Target, a DUF4219 domain-containing protein from rosids: MGKRSLPFHYPLLTKDNYDSWSICVKAILGSQGAWEIVSSGYEVPEDEMNLNQGQKDALEKNQKKDQHAISIIHQCLNDLTFEYVANTTTSKEAWDILGKSFKGVEKVKKIRVQTLISEFEAL
Starting binder, a nanobody (VHH) of 117 residues: QVQLAESGGGLVQPGGSLRLSCSASGGRSVIYDMGWYRQAPGKQRELVASINLVIEGVTNYADSVKGRFTISRDNVEKRVYLEMNNLKPEDTAVYYCNAETVKREYWGQGTQVTVSS

Here is the predicted structure of the unmutated complex.
């Protein structure tokens, strides 16, 4: 019996699922060795001509890891959201934009409700 | 890096309307949220309206302007509008455009809106 191992069902980001979406996508990225480049980023030099060979090799490895990570993230987005983050320089930038945009929507709703309850109770 | 240009302020009578515009230019930072704040003399700057540029249909309004003000964006350009209807003397303030990126926020120079007879 084959296992249920059809990874073509990457979770799709919506305005209502950021918390669960992010947990799932972090796990996918981690399983492919790609979470660290998203979470920490890497140095993007202004001028590659001034790098020694060791620095050029390290940059190339980071760029490849980053391209892999961003390709996974892009598959988890609808067309409109993909278009918005398509021009980011790094997967970290794309990830941070998604977090700021989508996480804030849910957190604002939760914080407002708690604030109103707290103000009432302080009477 | 990112530069914000406001326009559309001015003098209007109570009950009148104005449309503010703000355009963002420069920089390589992705702007994910834009909005309008206002500050009257002697008062703290307060949010008027904001719009999420990544998620369609996500806006936020101060209670004092709900139903009278509408924020919208140009689908093609980094530009937002504030339609202000049924203006009241208490809406008199300097209105500032705001834009947020993951690294920092940016502010315009401000445009004066005066609602007076």
């Amino acid at each position: 019996m084959g296992k249920r191992s059809l990874p073509f069902h990457y979770p799709l980001l919506t305005k209502d699922n950021y918390d669960s979406w992010s947990i799932c996508v972090k796990a996918i990225l981690g399983s492919q060795g790609a979470w660290e480049i998203v979470s920490s980023g890497y140095e993007v030099p202004e001028d590659e001509m001034n790098l020694n060979q060791g620095q050029k090799d390290a940059l190339e490895k980071n760029q490849k890891k980053d391209q892999h990570a961003i390709s996974i993230i892009h598959q988890c987005l609808n067309d409109l959201t993909f278009e918005y983050v398509a021009n980011t320089t790094t997967s970290k930038e794309a990830w941070d934009i998604l977090g700021k945009s989508f996480k804030g929507v849910e957190k604002v709703k939760k914080i407002r409700v708690q604030t109103l309850i707290s103000e009432f109770e302080a009477l | 890096q990112v530069q914000l240009a406001e326009s559309g302020g001015g003098l209007v009578q109570p009950g009148g309307s104005l449309r503010l515009s703000c355009s963002a230019s420069g920089g390589r930072s992705v702007i994910y949220d834009m909005g309008w704040y206002r500050q009257a003399p002697g008062k703290q700057r307060e949010l008027v309206a904001s719009i999420n540029l990544v998620i369609e249909g996500v806006t936020n309004y101060a209670d004092s302007v709900k139903g009278r003000f509408t924020i919208s964006r140009d689908n093609v350009e980094k530009r937002v509008y504030l339609e202000m209807n049924n203006l009241k003397p208490e809406d008199t303030a300097v209105y500032y455009c705001n834009a947020e990126t993951v690294k920092r926020e940016y502010w315009g120079q401000g445009t004066q809106v005066t609602v007076s007879s």

Every structure and every binding outcome here is computed; nothing is measured. Residues are numbered sequentially along each chain.

The modelled site on the target is mostly helical. Y84, I97 and F102 offer nonpolar surface, S101 offers hydrogen bonds, and K15, K100, E93 and D96 add charge. The starting nanobody meets it with all three CDRs. In CDR1, V30 lies against Y84 and I97, the backbone of I31 hydrogen-bonds to Y84, and Y32 lies against K100. In CDR2, the N52 side chain hydrogen-bonds to the backbone of S101, L53 touches Y84, V54 touches Y84, S101 and F102, and I55 touches K15 and F102. In CDR3, V102 meets D96 and I97.

This design is the first reference. Each mutant is compared with the current reference and replaces it only if its predicted binding is stronger.

What does N52H + V54D + E56I do to CDR2? In the reference, N52 hydrogen-bonds to the backbone of target S101, V54 sits among Y84, S101 and F102, and E56 has only a marginal contact with L80.

Result: This mutant is far less likely to bind, by the model. No trustworthy placement on the target emerges, so its new contacts cannot be read. V54D probably contributes, since it puts a negative charge on a largely nonpolar patch, but the three substitutions are not separated.

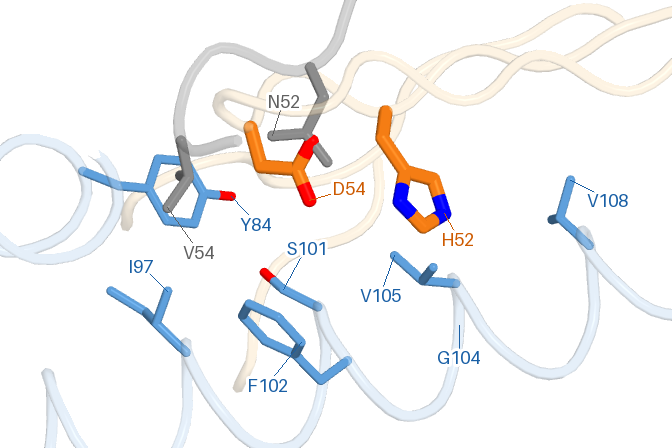
Close-up of N52H and V54D, with the old side chains gray, the new ones orange and target residues, including Y84, S101 and F102, blue. In every panel, a dashed line is a polar contact in that particular model; the discussion ignores those that don't recur across predictions.

What if position 52 changes alone, as N52F? The asparagine is the CDR2 residue whose side chain hydrogen-bonds to the backbone of S101.

Result: Computed binding goes down sharply. The model does not settle on a reliable complex. The likely reason is that phenylalanine's nonpolar side chain cannot make the hydrogen bond that asparagine makes, and it is also much bulkier.

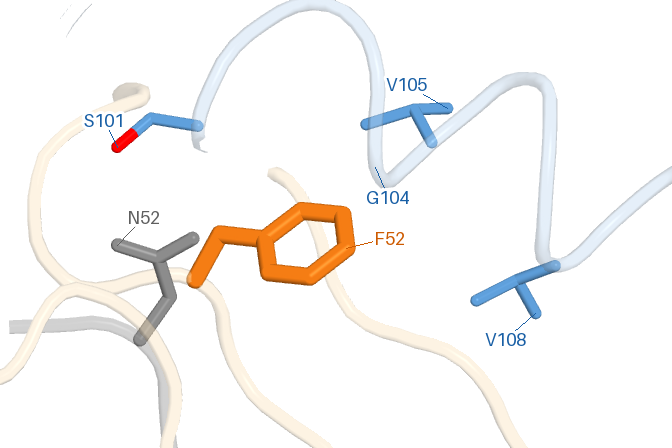
Close-up of N52F, with target residues S101, G104, V105 and V108.

How does V54Q fare by itself? V54 is in CDR2, its small nonpolar side chain against Y84, S101 and F102 of the target.

Result: The substitution is predicted to be badly damaging, and again the binder's position is too uncertain to list contacts. Glutamine is polar, so it probably suits the nonpolar surfaces of Y84 and F102 less well than valine does.

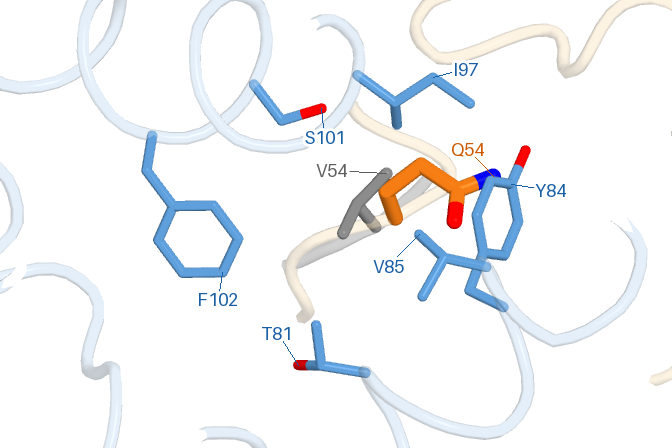
Close-up of V54Q, laid onto the earlier design's pose, with target residues including Y84, S101 and F102.

Can all three CDRs change at once, as Y32Q + I55P + V102I? Y32 (CDR1) lies against K100, I55 (CDR2) against K15 and F102, and V102 (CDR3) against D96 and I97.

Result: Predicted affinity is far lower, and the complex is not confidently modelled. Y32Q gives up an aromatic ring and I55P brings in a rigid residue, so either may contribute. V102I is the mildest change, but this mutant cannot say whether it is harmless.

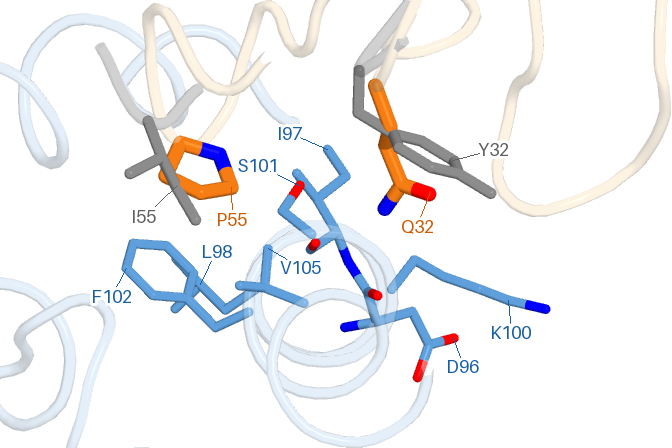
Close-up of Y32Q and I55P, laid onto the earlier design's pose, with target residues including K100, S101 and F102.

What follows from V30I + Y32E in CDR1? V30 touches Y84 and I97, while Y32 lies against the positively charged K100.

Result: Predicted binding is much weaker, with no dependable pose. A glutamate near K100 might look attractive on charge alone, yet the pair fails. Losing the tyrosine ring is a plausible cause, though V30I changes too and the two are not tested apart here.

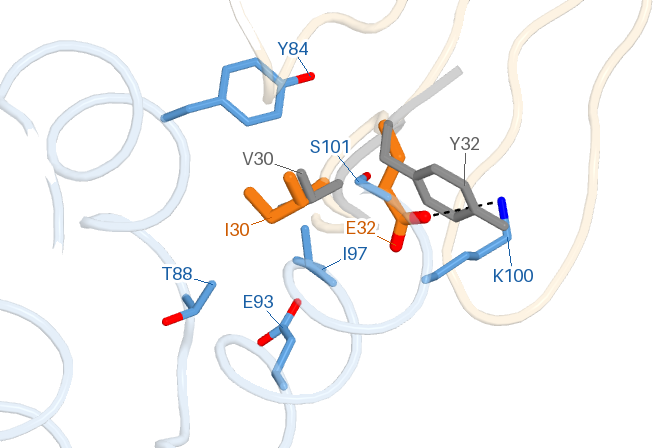
Close-up of V30I and Y32E, with target residues including Y84, I97 and K100.

And V30Y + Y32F + I55E? The reference has V30 against Y84 and I97, Y32 against K100, and I55 against K15 and F102.

Result: By the model, this mutant is far less likely to bind, and its contacts are unresolved. Y32F keeps an aromatic ring, so ring loss cannot be the explanation. The larger Y30 and the charged E55, which would sit near nonpolar F102, are both possible causes.

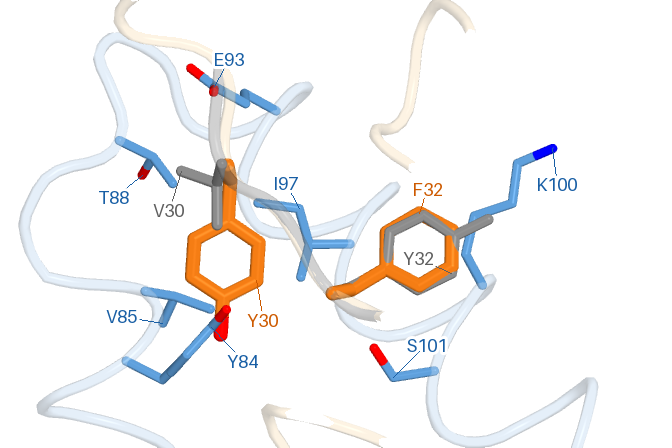
Close-up of V30Y and Y32F, laid onto the earlier design's pose, with target residues including Y84, I97 and K100.

Does V30Y + I31V + V54L keep the interface, given that every new residue is uncharged? V30 touches Y84 and I97, I31 hydrogen-bonds to Y84 through its backbone, and V54 touches Y84, S101 and F102.

Result: It is predicted to be damaging, though less severely than the mutants above. The model cannot place the binder with confidence. Added bulk at positions 30 and 54 may crowd the site, but the blame cannot be divided among the three.

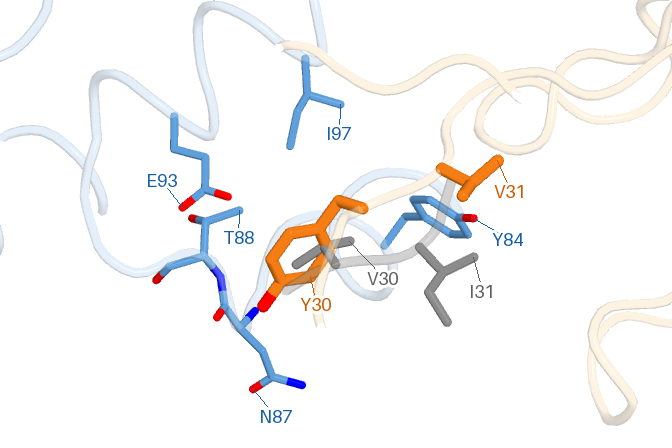
Close-up of V30Y and I31V, with target residues including Y84, N87, T88 and I97.

What about V30I + V54A + I55V, where all the side chains stay nonpolar? The old residues cover Y84 and I97 (V30), Y84, S101 and F102 (V54), and K15 and F102 (I55).

Result: Computed binding goes down, plainly but not drastically, and no firm pose is found. V54A and I55V both trim side chains, so lost nonpolar contact is a reasonable guess. Which substitution matters most stays open.

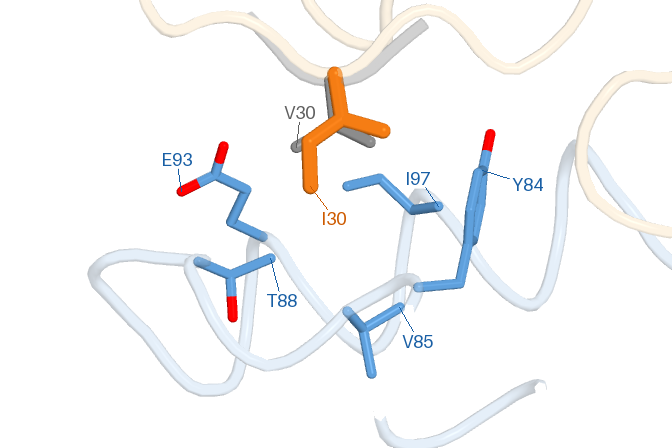
Close-up of V30I, with target residues including Y84, T88 and I97.

What does a negative charge do at position 30, as V30E alone? This CDR1 valine lies against Y84 and I97, and E93 is nearby on the target.

Result: Predicted affinity is far lower, and the complex cannot be modelled reliably. A charged side chain probably fits poorly against I97, and E93 carries the same negative charge.

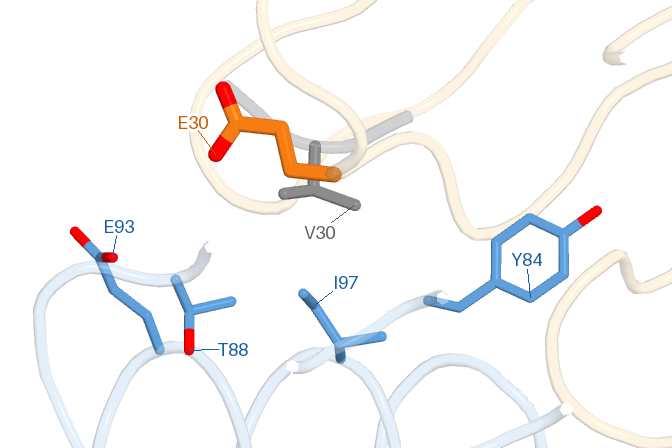
Close-up of V30E, with target residues Y84, T88, E93 and I97.

Is a polar but uncharged residue any different there? V30Q replaces the same valine, with its contacts to Y84 and I97.

Result: The mutant is less likely to bind, by the model, though the drop is smaller than with V30E. The pose is still uncertain. Polarity alone seems to be a handicap beside I97, with charge apparently making it worse.

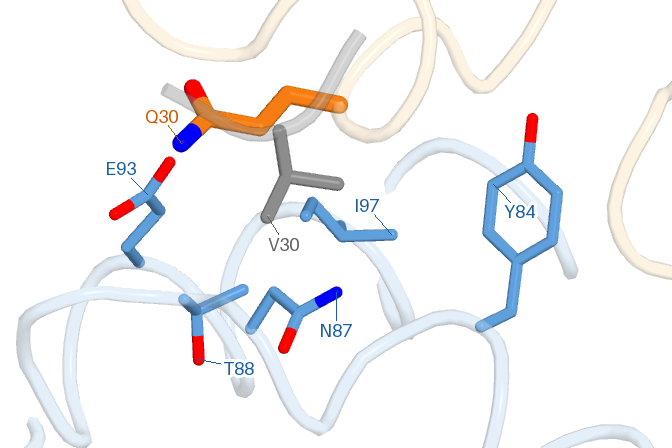
Close-up of V30Q, with target residues including Y84, N87, T88 and I97.

What happens with V30I + V58I? V30 keeps its contacts with Y84 and I97, while V58, at the far end of CDR2, only grazes V105.

Result: Predicted binding is stronger, and this mutant becomes the reference, carrying I30 and I58. I30 now reaches Y84, N87, T88 and I97, and I58 meets K15 and F102. The binder settles a little differently: Y32 gains I97, N52 bonds to S101 itself, and V102 loses D96. The larger nonpolar side chains probably cover more surface, but the gain belongs to the pair.

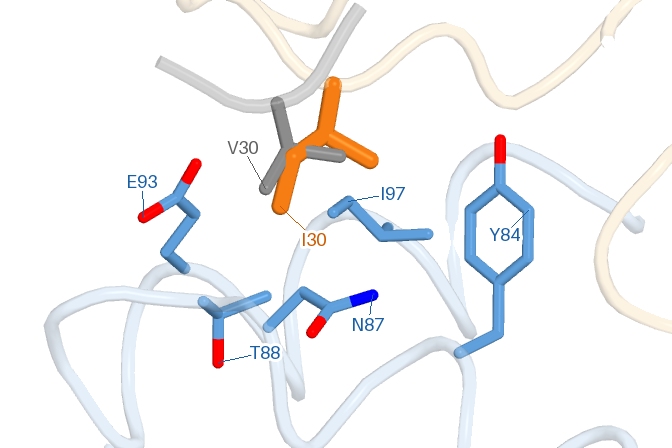
Close-up of V30I, with target residues including Y84, N87, T88 and I97.

Next, I31F + I55V + E56D. In the new reference, the backbone of I31 hydrogen-bonds to Y84, I55 touches L13, K15 and F102, and E56 lightly touches K15 and L80.

Result: The trio is predicted to be advantageous, and F31, V55 and D56 join the reference. F31 keeps the backbone bond to Y84, V55 touches K15, S101 and F102, and the backbone of D56 now hydrogen-bonds to K15. N52 again bonds to the backbone of S101, and V54 regains S101. The added CDR2 contacts may explain the gain, which cannot be assigned to one substitution.

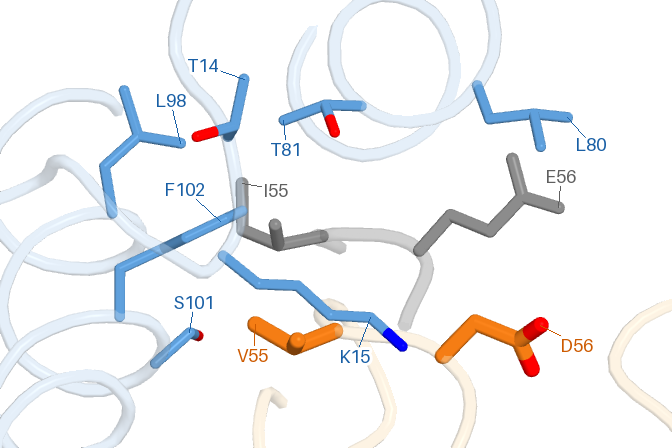
Close-up of I55V and E56D, with target residues including K15, S101 and F102.

Can CDR3 take a charge where it meets the target, as V102E? V102 lies against D96 and I97.

Result: Computed binding goes down by a large margin. E102 holds no lasting contact, and the binder shifts: I30 loses I97, F31 loses its backbone bond to Y84, and N52 bonds to S101 itself instead of its backbone. The likely reason is repulsion between E102 and the equally negative D96, along with the loss of a nonpolar side chain beside I97.

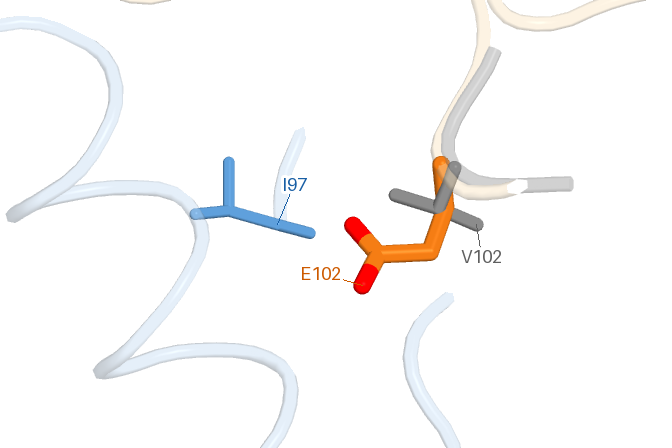
Close-up of V102E, with the old binder laid onto the new pose and target residue I97.

What does F31I + V54L + V55I do? Two of these restore the starting residues; V54L is the new element. F31 bonds to Y84 through its backbone, V54 touches Y84, S101 and F102, and V55 touches K15, S101 and F102.

Result: Predicted binding is much weaker, and the pose is not reliable. I31 and I55 both occur in earlier references, so suspicion falls on the longer leucine at 54, but that remains an inference because all three change together.

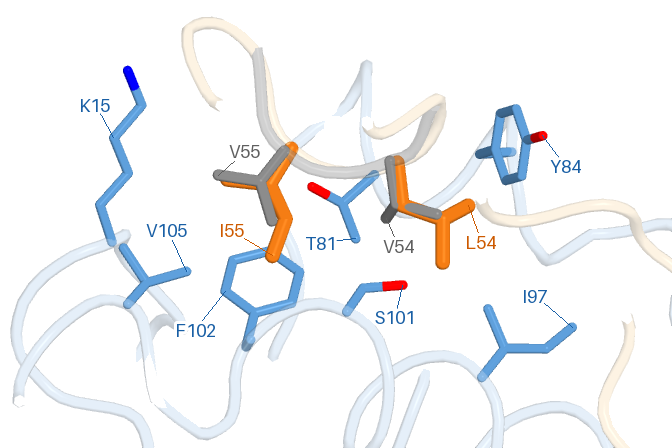
Close-up of V54L and V55I, laid onto the earlier design's pose, with target residues including K15, Y84, S101 and F102.

How does F31P + L53V + G57D behave? F31 bonds to Y84 through its backbone, L53 lies against Y84, and G57 makes no lasting contact.

Result: The mutant is predicted to be severely damaging, with no clear placement. Proline restricts the backbone, which is the very part F31 uses to hold Y84, so F31P is a plausible culprit. L53V and G57D are not cleared.

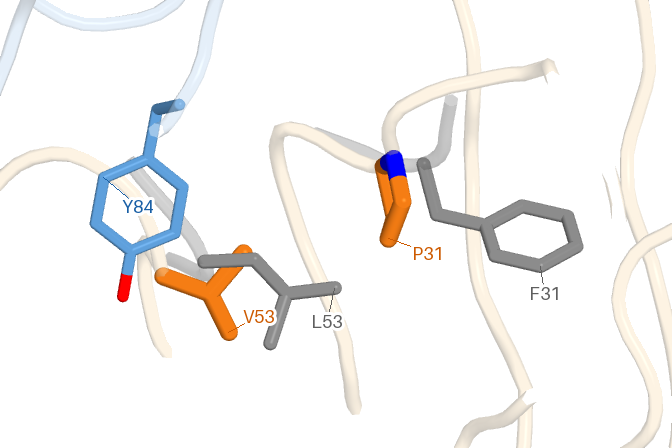
Close-up of F31P and L53V, with target residue Y84.

What if CDR3 residue E105 becomes the shorter acid, E105D? E105 has no lasting contact with the target.

Result: The substitution is predicted to be tolerated, with binding about the same, so the reference stays. D105 makes no lasting contact either, and the negative charge is unchanged.

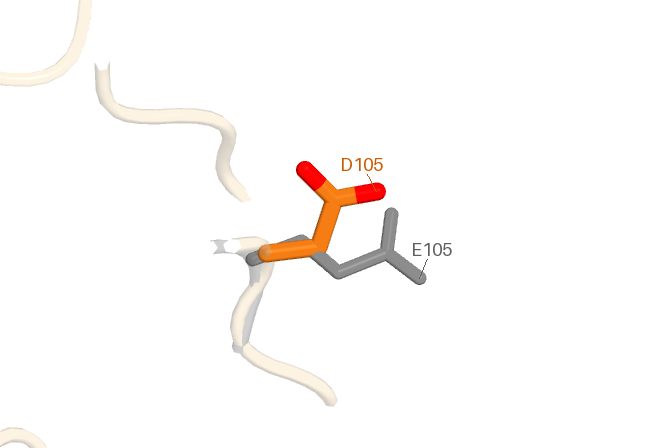
Close-up of E105D, with no target residue close enough to be drawn.

What if a charge is reversed instead, as E100K? E100 is also in CDR3 and also lacks a lasting contact.

Result: Predicted affinity is higher, and K100 enters the reference. The binder's K100 still touches nothing on the target steadily, so contacts do not explain the gain. A longer-range attraction to acidic target residues such as D96 is possible, but only a guess.

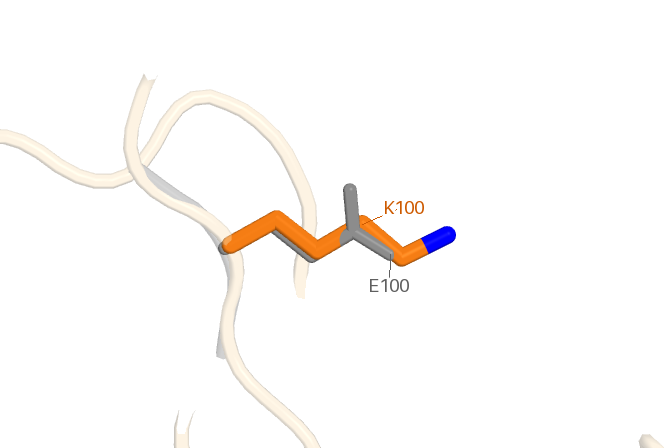
Close-up of E100K, with no target residue close enough to be drawn.

Does D33E, in CDR1, matter? D33 makes no lasting contact with the target.

Result: By the model, the mutant is about as likely to bind as the reference, which is kept. E33 also stays clear of the target, and one acid simply replaces another.

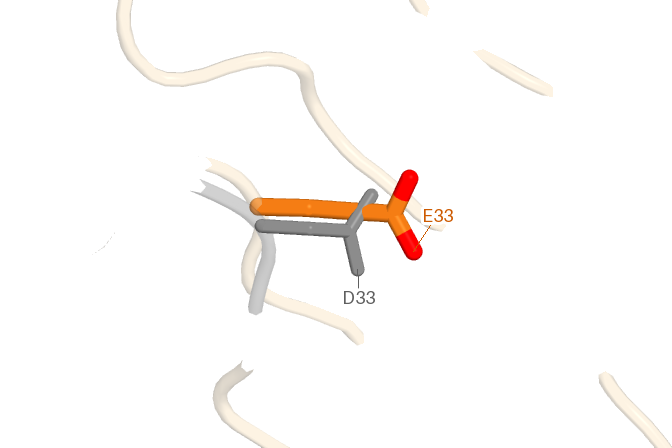
Close-up of D33E, with no target residue close enough to be drawn.

Do the two acid swaps behave differently together, as D33E + E105D? Neither old residue touches the target steadily.

Result: Predicted binding is essentially unchanged, so neither is adopted. Neither new residue gains a lasting contact. The backbone bond from D56 to K15 disappears from the model, yet the prediction hardly moves, which hints that this bond is not decisive.

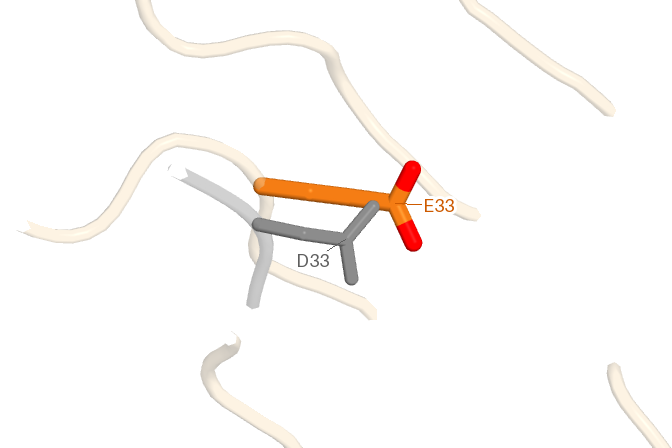
Close-up of D33E, with no target residue close enough to be drawn.

The best design overall is therefore the reference carrying V30I + I31F + I55V + E56D + V58I + E100K. Its predicted binding is far stronger than that of the starting nanobody, and its interface is modelled with confidence.

Best design: QVQLAESGGGLVQPGGSLRLSCSASGGRSIFYDMGWYRQAPGKQRELVASINLVVDGITNYADSVKGRFTISRDNVEKRVYLEMNNLKPEDTAVYYCNAKTVKREYWGQGTQVTVSS

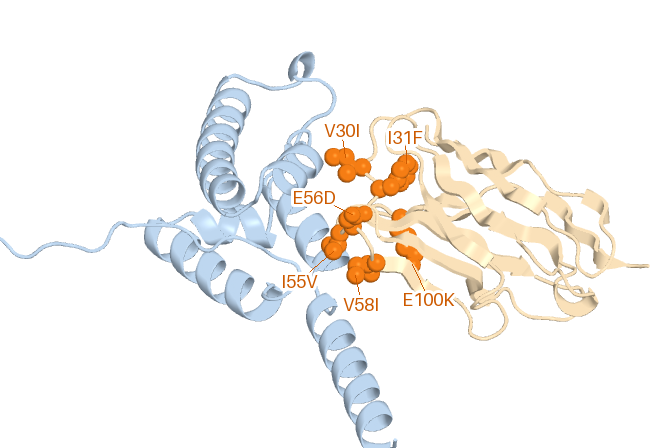
The whole final complex, with the target pale blue, the binder pale orange and the side chains that differ from the start shown as orange spheres.

What do the predictions favor in a binder for this target? At position 30, they favor a nonpolar, branched side chain against Y84, T88 and I97: isoleucine is in the best design, while glutamine and especially glutamate fail alone. Position 52 needs a side chain that can hydrogen-bond to the backbone of S101; asparagine does, and phenylalanine fails alone. Position 54 favors valine between Y84, S101 and F102. Glutamine fails there alone, while aspartate, alanine and leucine appear only in losing groups, so their own effects are less certain.

Position 102 should stay nonpolar and, above all, avoid a negative charge beside D96. Position 31 works through its backbone, with isoleucine or phenylalanine; proline is a risk, though untested alone. Tyrosine at 32, against K100, is best left in place, since every group that changes it loses. At 55, valine and isoleucine both occur in successful designs, whereas proline and glutamate appear only in failures. Isoleucine at 58 and aspartate at 56 arrive within winning groups, so their separate value is unproven.

Away from the contacts, lysine at binder position 100 is favored for reasons the model does not show, and swapping one acid for the other at 33 or 105 changes little.